Fitting a minibinder to an HNH endonuclease domain

This site, on an HNH endonuclease 5 domain-containing protein from Hyphomicrobiales, mixes oily side chains with charges and exposed strand edges. A binder has to cover the oily patches while leaving the polar groups with partners or access to water. All structures and binding effects here are computed estimates that only experiments could confirm.

The target: MVDTTGICCICGTEGKLSFEHVPPAAAFNDHRVFEADIEKLMEGKWAPGERPTEGSWKQRGAGRYSLCGKCNNDTGSWYGESYVQVAKQAMHLLYRSNGNLSLAYPYGMFPLRFLKQVVTMFFSACGPGLQEKNPDLVRFVLNRDTRQFPPKFQFFAYLHHPESAAIRQSGLTGMKKGPNKQHVFSEIAFPPFGLIMSVDGHPPVDHRLCNITNLSEYTYRAWDIVYLKLPVLHVTTVLPGDFRTIDEVNKDITENRKVGDLLLNAPISG

The 71-residue starting binder: MRRFRDFDFDEFRRNYRKFRRLYRRYKRRYGGSDFDIFELLMEFLMSVADEDFLIGFNLNDDDKIYFPDFD

Folding the sequences together gives this model.
């Protein structure tokens, strides 16, 4: 029996935490996932593109004991189905596609509710520190009608190909590519969507990602057809922001072994 | 686009371990929230880093990662 007492990642109340599916169970998260501890993997021979041997199956799906019962029930009641409806459209589109690099589609949705569900999931992924210092973002989630939040938060989406080798649920990550390209973000990647929350006001280094922040311009009750052109990306490693193909990962691992690096295992076959 | 073509898994391991040691030191010394400490440490690292890097950090102590059921 796991002790689930802690600080609610949205409201900050200390107490019994409930399990939050990230994404919702009805959004294709109703099957087991394999869970591992990244620090233990870094001590061994594991490579980020491989499924590790050390870890455990989580039968409930991907998620965390992150929210108190009230926050979990309220956000699920207000926003969850709206996310599920968009995810079903995206998954259907992906299964009918044929190697497309991007897909444009008229999604039927409640745009503000969709975005609020996305933000809810990022509170869970980032832990209670995010809520503690960002009361305006908390208000955005806990007040159905609020549309405003600090402009340093921006949200991006891509289509997570269902044949990908990995899923992601990261806390805050820092990336720097050269002296003027830096990005602090969190990522949730679970088919059919990959989602990035930028927290430093900078756009992602990958310019293909679609900015969905303007979904906040709708009201809570507004339903619309929203045209989105989303890149189709393979998630080959658990590393946030890593959009290399499996062949690119395999090549990098092979080259590192030749230079005498620590033991990196062969990449996962696609 | 190949933004991580130069990415080195051994470099990632070294940066991750370095980040975790610095984070724990700052948390003990200053006692702030994980978000504030993370932002401060990231600003410092980005100001002094001469090369590309990627650091992942979960604000919880347990950095869990997930894999789909392939079968």
């Amino acid at each position: 029996m796991v002790d689930t007492t802690g600080i609610c990642c949205i409201c900050g109340t200390e107490g019994k935490l409930s399990f939050e599916h990230v994404p919702p169970a009805a959004a294709f998260n109703d099957h087991r996932v394999f869970e591992a501890d990244i620090e233990k993997l870094m001590e061994g021979k594991w490579a980020p593109g491989e499924r590790p041997t050390e870890g455990s199956w989580k039968q409930r799906g991907a998620g965390r004991y992150s929210l108190c019962g009230k926050c979990n029930n309220d956000t699920g009641s207000w926003y969850g189905e709206s996310y599920v409806q968009v995810a079903k459209q995206a998954m259907h589109l992906l299964y009918r596609s044929n190697g497309n690099l991007s897909l444009a589609y008229p999604y039927g949705m409640f745009p503000l509710r969709f975005l609020k569900q996305v933000v809810t999931m990022f509170f869970s992924a980032c832990g209670p520190g995010l809520q503690e210092k960002n009361p305006d973002l908390v208000r955005f989630v806990l007040n159905r009608d609020t549309r405003q939040f600090p402009p340093k938060f921006q949200f991006f989406a891509y289509l997570h190909h269902p044949e990908s080798a990995a899923i992601r649920q990261s806390g805050l990550t820092g990336m720097k590519k050269g002296p003027n390209k830096q990005h602090v973000f969190s990522e949730i990647a679970f088919p059919p969507f990959g989602l990035i929350m930028s927290v430093d006001g900078h756009p992602p280094v990958d310019h293909r990602l679609c900015n969905i922040t303007n979904l906040s311009e709708y009201t809570y009750r507004a339903w619309d057809i929203v045209y989105l052109k989303l890149p189709v990306l393979h998630v080959t490693t658990v590393l946030p922001g890593d959009f290399r193909t499996i062949d690119e990962v395999n090549k990098d691992i092979t080259e590192n072994r030749k230079v005498g690096d620590l033991l990196l295992n062969a990449p996962i076959s696609g | 686009m190949r933004r991580f073509r130069d990415f080195d898994f051994d470099e990632f391991r070294r940066n991750y371990r370095k980040f975790r040691r610095l984070y724990r030191r700052y948390k003990r010394r200053y006692g702030g929230s994980d978000f504030d400490i993370f932002e401060l440490l990231m600003e410092f690292l980005m100001s002094v880093a001469d090369e590309d890097f990627l650091i992942g950090f979960n604000l919880n102590d347990d950095d869990k990662i997930y894999f789909p059921d392939f079968d």

Each variant is compared with the reference, the best design so far. All substitutions are in the binder.

Does valine in place of Phe35 improve binding? Prediction: no, it is roughly neutral. The ring in helix 2 lies against the target's Gly129, Leu130 and Leu172, whereas valine only grazes its Lys133. The contacts do not explain why this costs so little. The starting design remains the reference.

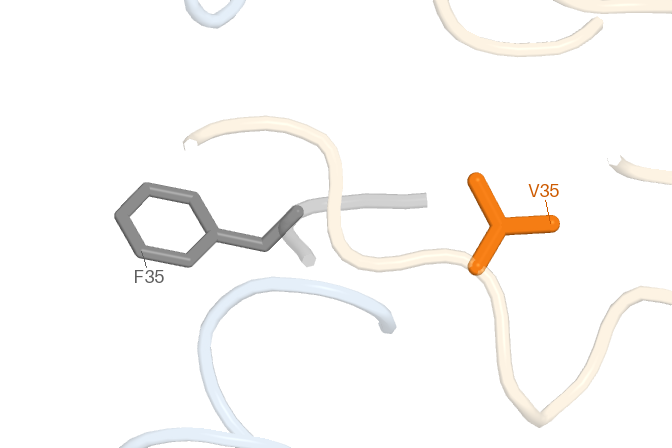
Valine in place of Phe35, with the old side chain gray and the new orange; target residues are blue in close-ups, but none is near enough to appear here. These views use one predicted model apiece and draw its polar contacts as dashes; the text counts only contacts that most of the models share.

Do glutamines in place of Met42 and Asn60 weaken or strengthen the grip? Prediction: neither, it is essentially unchanged. Met42 in helix 2 rests on the target's Gly174, and loop residue Asn60 on its Gly127. Both glutamines make only glancing contact, while binder Leu41 picks up target Val184, perhaps compensating. Neither substitution is kept.

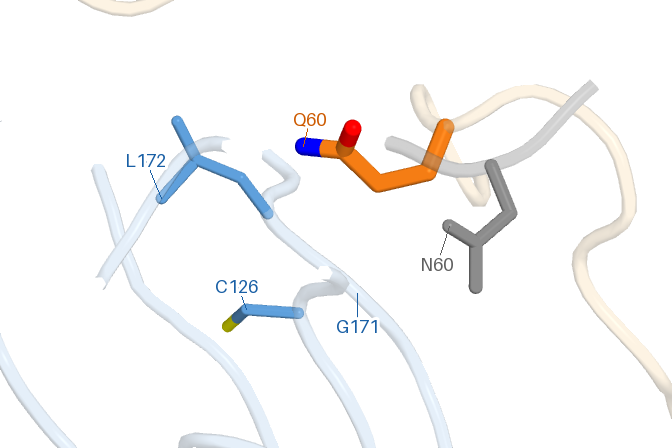
Glutamine in place of Asn60, near target Cys126, Gly171 and Leu172.

With glutamate in place of Leu59, does the binder hold on more or less avidly? Prediction: less avidly, it seems. This loop leucine brushes the target's Leu172, and a charge may be unwelcome beside that oily side chain. The variant cannot be placed reliably and is dropped.

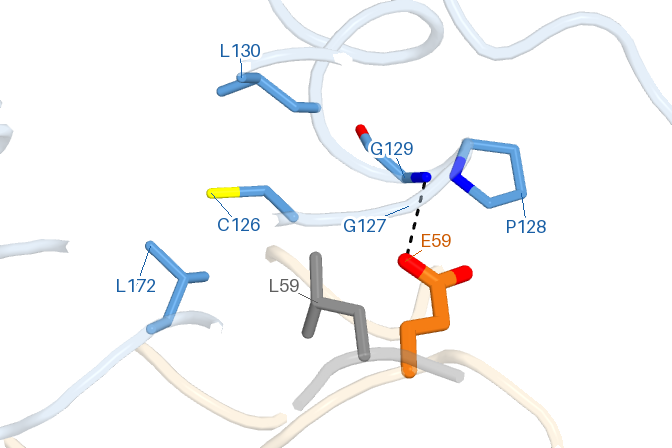
Glutamate in place of Leu59, by target Cys126 to Leu130 and Leu172.

Does arginine in place of Tyr16 improve binding? Prediction: yes, greatly. Tyrosine in helix 1 leans on the target's Glu39, while arginine lies against its Ile38. The pose shifts, bringing binder Phe9 onto target Ile38, Leu41 and Met42, although binder Arg20 loses its salt bridge to Glu39. The gain may come from this new hydrophobic seating. This variant becomes the reference.

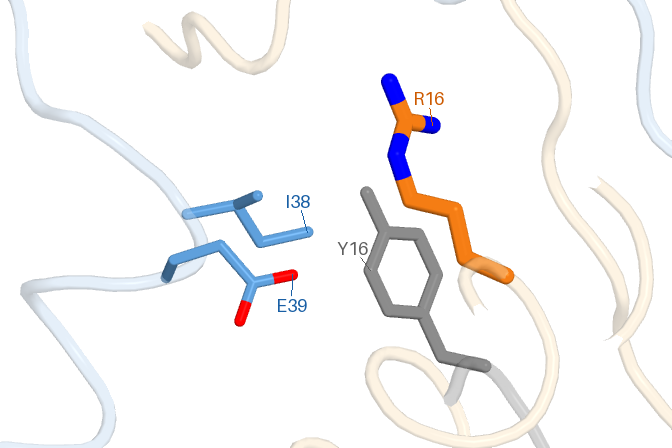
Arginine in place of Tyr16, beside target Ile38 and Glu39.

Does aspartate in place of Phe53 weaken or strengthen the grip? Prediction: it weakens it severely. Phe53, in strand 1, covers the target's Gly174 and Lys176 and shares a backbone hydrogen bond with that lysine. A short, charged side chain probably cannot replace this cover, and no dependable pose emerges. Phenylalanine stays.

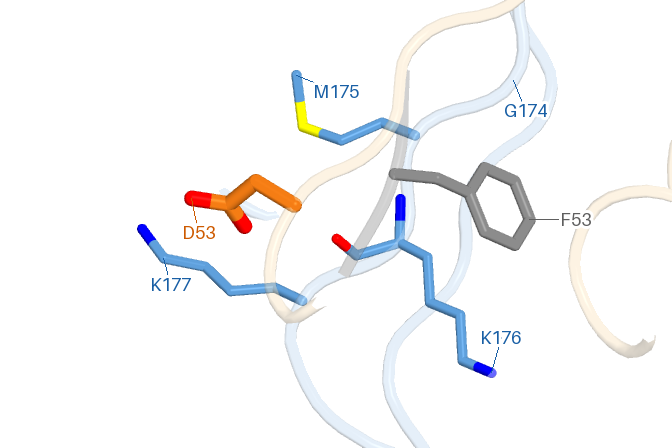
Aspartate in place of Phe53, alongside target Gly174 to Lys177.

With glutamine in place of Ser33, is binding more or less avid? Prediction: far less avid. The small loop serine sits against the target's Lys133. Glutamine may need too much room, but without a reliable pose the cause is uncertain. Serine stays.

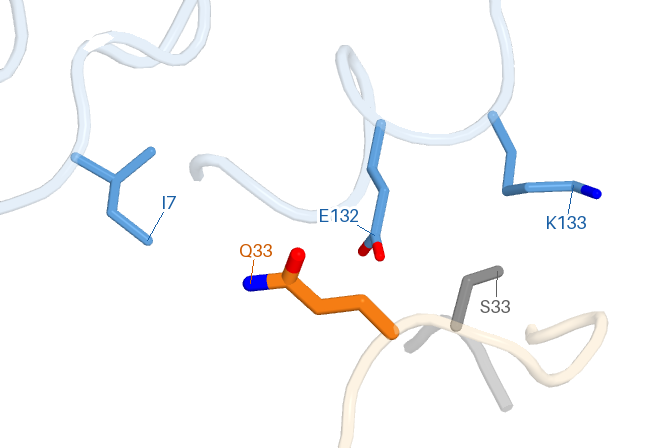
Glutamine in place of Ser33, overlaid on the earlier pose near target Ile7, Glu132 and Lys133.

Does histidine in place of Leu59 improve binding? Prediction: no, it makes it much worse. In the current reference, leucine nestles among the target's Cys126, Gly129, Leu130 and Leu172, with a backbone hydrogen bond to Cys126. Histidine loses that bond and only skims the patch. Together with the glutamate result, this suggests a preference for a nonpolar side chain, and leucine is retained.

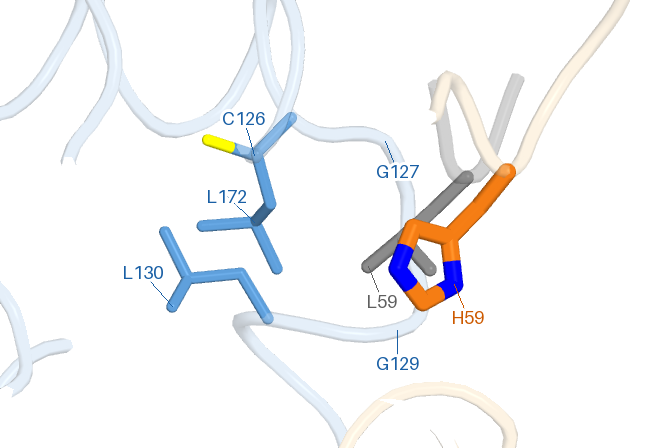
Histidine in place of Leu59, near target Cys126, Gly129, Leu130 and Leu172.

Do tyrosine in place of Arg16 and isoleucine in place of Leu54 weaken or strengthen the grip? Prediction: they weaken it sharply. In the reference, Arg16 meets the target's Ile38, and Leu54 in strand 1 meets its Thr173, Met175 and Leu239. The variant has no trustworthy pose and is discarded. Undoing the earlier gain at position 16 could account for this, so isoleucine's share is unknown.

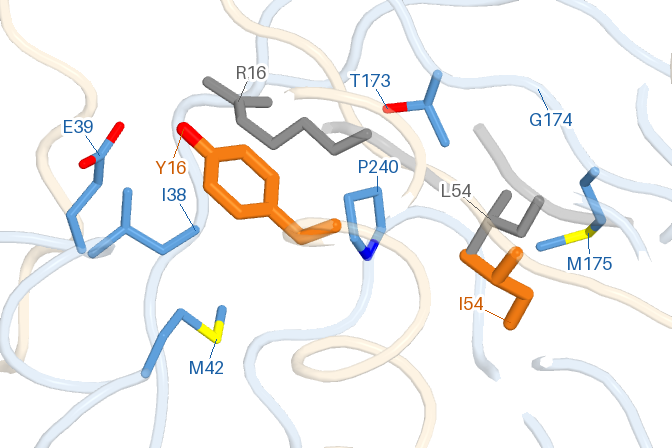
Tyrosine in place of Arg16 and isoleucine in place of Leu54, with target Ile38, Glu39, Met42 and Thr173 to Met175.

With arginine in place of Phe70, is binding more or less avid? Prediction: more avid, it seems. Near the binder's C-terminus, phenylalanine hardly reaches the target's Ser164, and arginine is similarly light on its Gly49, Ser164 and Ala165. Elsewhere, binder Arg17 gains contact with target Glu39. The contacts offer little explanation, though such a loosely covered spot may suit a water-loving side chain. This becomes the reference.

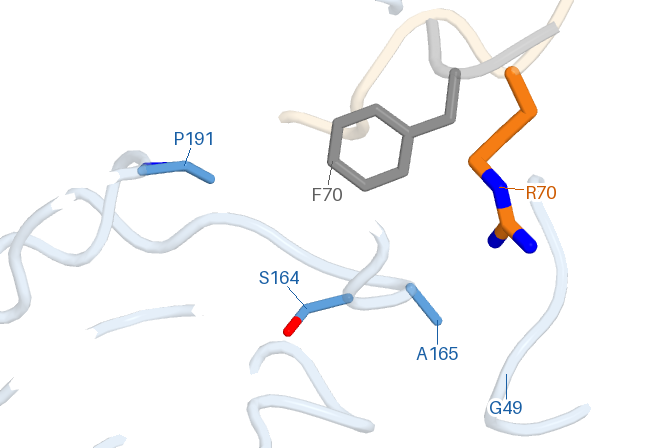
Arginine in place of Phe70, near target Gly49, Ser164 and Ala165.

Does isoleucine in place of Phe53 improve binding? Prediction: no, it makes it worse. The backbone hydrogen bond to the target's Lys176 survives, but the snug contact with its Gly174 and Lys176 goes. Since aspartate also fares poorly, the broad ring appears to matter, and it stays.

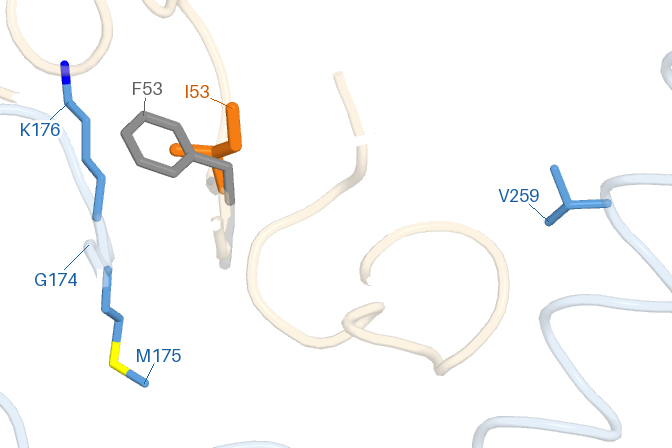
Isoleucine in place of Phe53, beside target Gly174, Met175 and Lys176.

Do glutamate in place of Phe7 and isoleucine in place of Phe38 weaken or strengthen the grip? Prediction: they weaken it greatly. Loop residue Phe7 grazes the target's Leu239 and Arg244, while glutamate meets its Asn256. Position 38, in helix 2, trades target Leu172 and Val184 for Val199. The pose shifts, and binder Phe9 leaves target Ile38 and Leu41. The pair is dropped, and this variant alone cannot separate their effects.

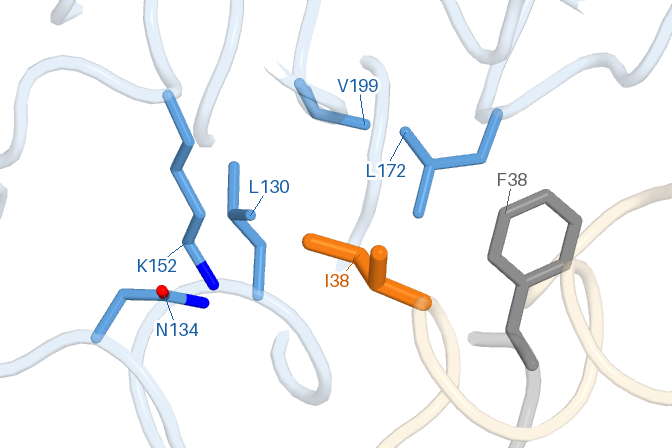
Isoleucine in place of Phe38, with target Leu130, Leu172 and Val199.

With only isoleucine in place of Phe38, is binding more or less avid? Prediction: far less avid. No convincing pose is found, so this substitution is damaging even without the glutamate. The ring probably spans the target's Leu172 and Val184 in a way that shorter, branched isoleucine cannot. The reference stands.

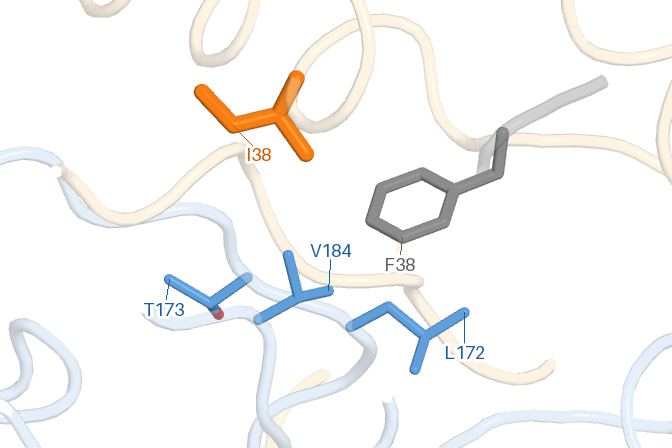
Isoleucine in place of Phe38, overlaid on the earlier pose by target Leu172, Thr173 and Val184.

Do leucine in place of Tyr26 and valine in place of Lys64 improve binding? Prediction: no, they make it much worse. Position 26, in helix 1, has no lasting target contact either way. In strand 2, valine keeps lysine's contact with the target's Glu35 and adds its Ala36, but forfeits the salt bridge to its Asp37. Binder Phe9 also slips off target Ile38 and Leu41. The lost charge is a plausible cause, though a change within helix 1 could contribute. Neither is kept.

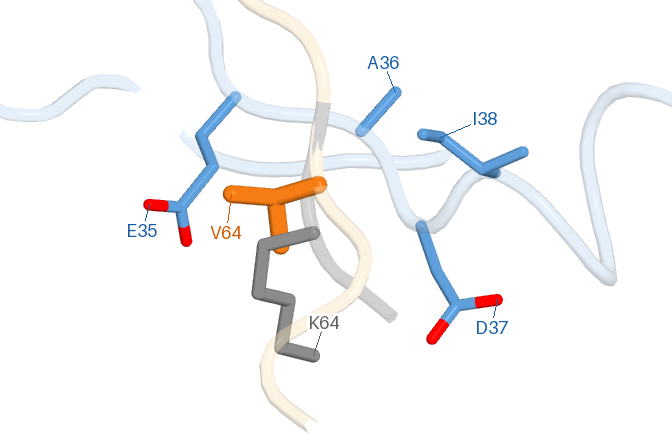
Valine in place of Lys64, along target Glu35 to Ile38.

Do arginine in place of Phe4 and isoleucine in place of Tyr66 weaken or strengthen the grip? Prediction: they strengthen it. Near the N-terminus, Phe4 just brushes the target's Lys177, and arginine finds no steady partner. In strand 2, isoleucine gives up tyrosine's hydrogen bond to target Glu35 but still lies against Glu35 and Ile167, adding Gln169. Binder Asp6 also gains a salt bridge to target Lys177. Credit cannot be divided, and both pass into the new reference.

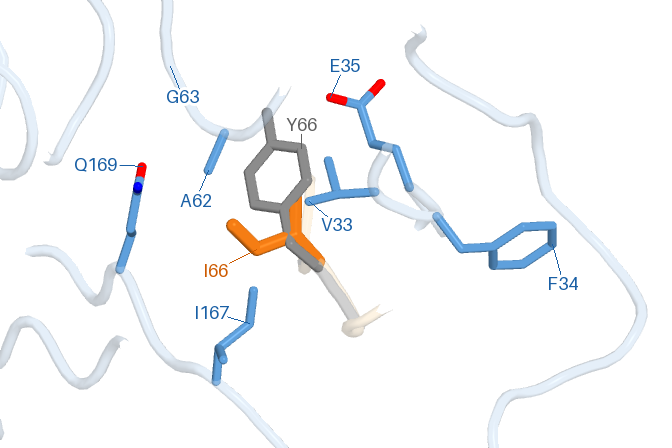
Isoleucine in place of Tyr66, near target Glu35, Ile167 and Gln169.

With phenylalanine in place of Met42 and leucine in place of Ile65, is binding more or less avid? Prediction: far less avid. Phenylalanine extends the helix 2 contact from the target's Gly174 to its Met175, Gln182 and Val184. In strand 2, leucine keeps the backbone bond to target Ala36 but swaps close contact with that residue for Val238. Binder Phe12 loses target Ile38. Either substitution might disturb the fit despite the added contacts, and both are dropped.

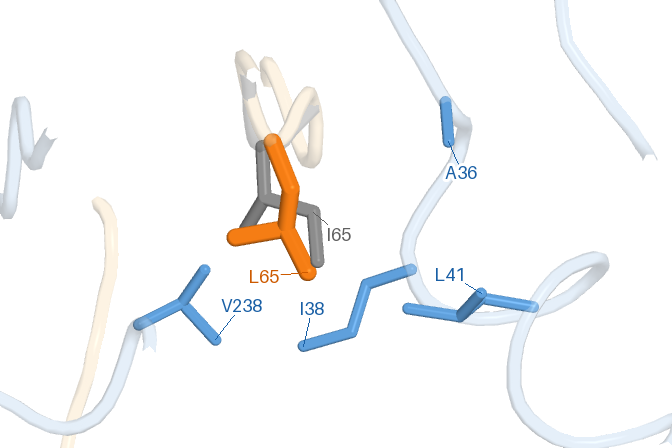
Leucine in place of Ile65, among target Ala36, Ile38, Leu41 and Val238.

Does glutamine in place of Asp6 improve binding? Prediction: no, it is roughly neutral. This loop aspartate pairs with the target's Lys177 but also sits near its like-charged Asp252. Glutamine removes both the attraction and the repulsion, which may cancel, and keeps contact with target Arg244. Aspartate stays.

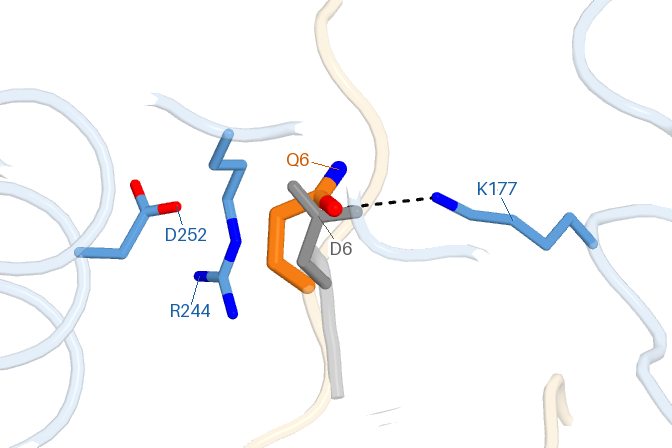
Glutamine in place of Asp6, near target Lys177, Arg244 and Asp252.

The best design carries arginine in place of Phe4, Tyr16 and Phe70, and isoleucine in place of Tyr66. It is predicted to bind far better than the start, with a confidently modelled interface.

Its sequence: MRRRRDFDFDEFRRNRRKFRRLYRRYKRRYGGSDFDIFELLMEFLMSVADEDFLIGFNLNDDDKIIFPDRD

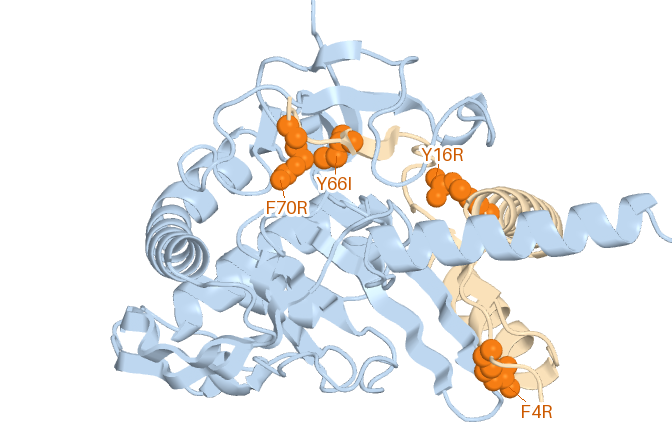
The final complex, with the target pale blue, the binder pale orange and the substituted side chains as orange spheres.

The predictions favor a binder that pairs its backbone with two target strands: binder Phe53, Ile55 and Phe57 along target Leu172 to Lys176, and binder Ile65 and Phe67 along target Phe34 to Ala36. Around this frame, they favor aromatic rings at binder positions 38 and 53, leucine at 59 and a small serine at 33. Arginine is preferred at 16, with binder Phe9 seated on target Ile38 and Leu41, and also at the lightly engaged position 70. Arg4 and Ile66 are supported only as a pair, and the case for keeping Lys64 and Ile65 also rests on paired substitutions. Positions 6 and 35 appear more forgiving. The changes to avoid are polar side chains at 59, smaller replacements for the rings at 38 and 53, and glutamine at 33.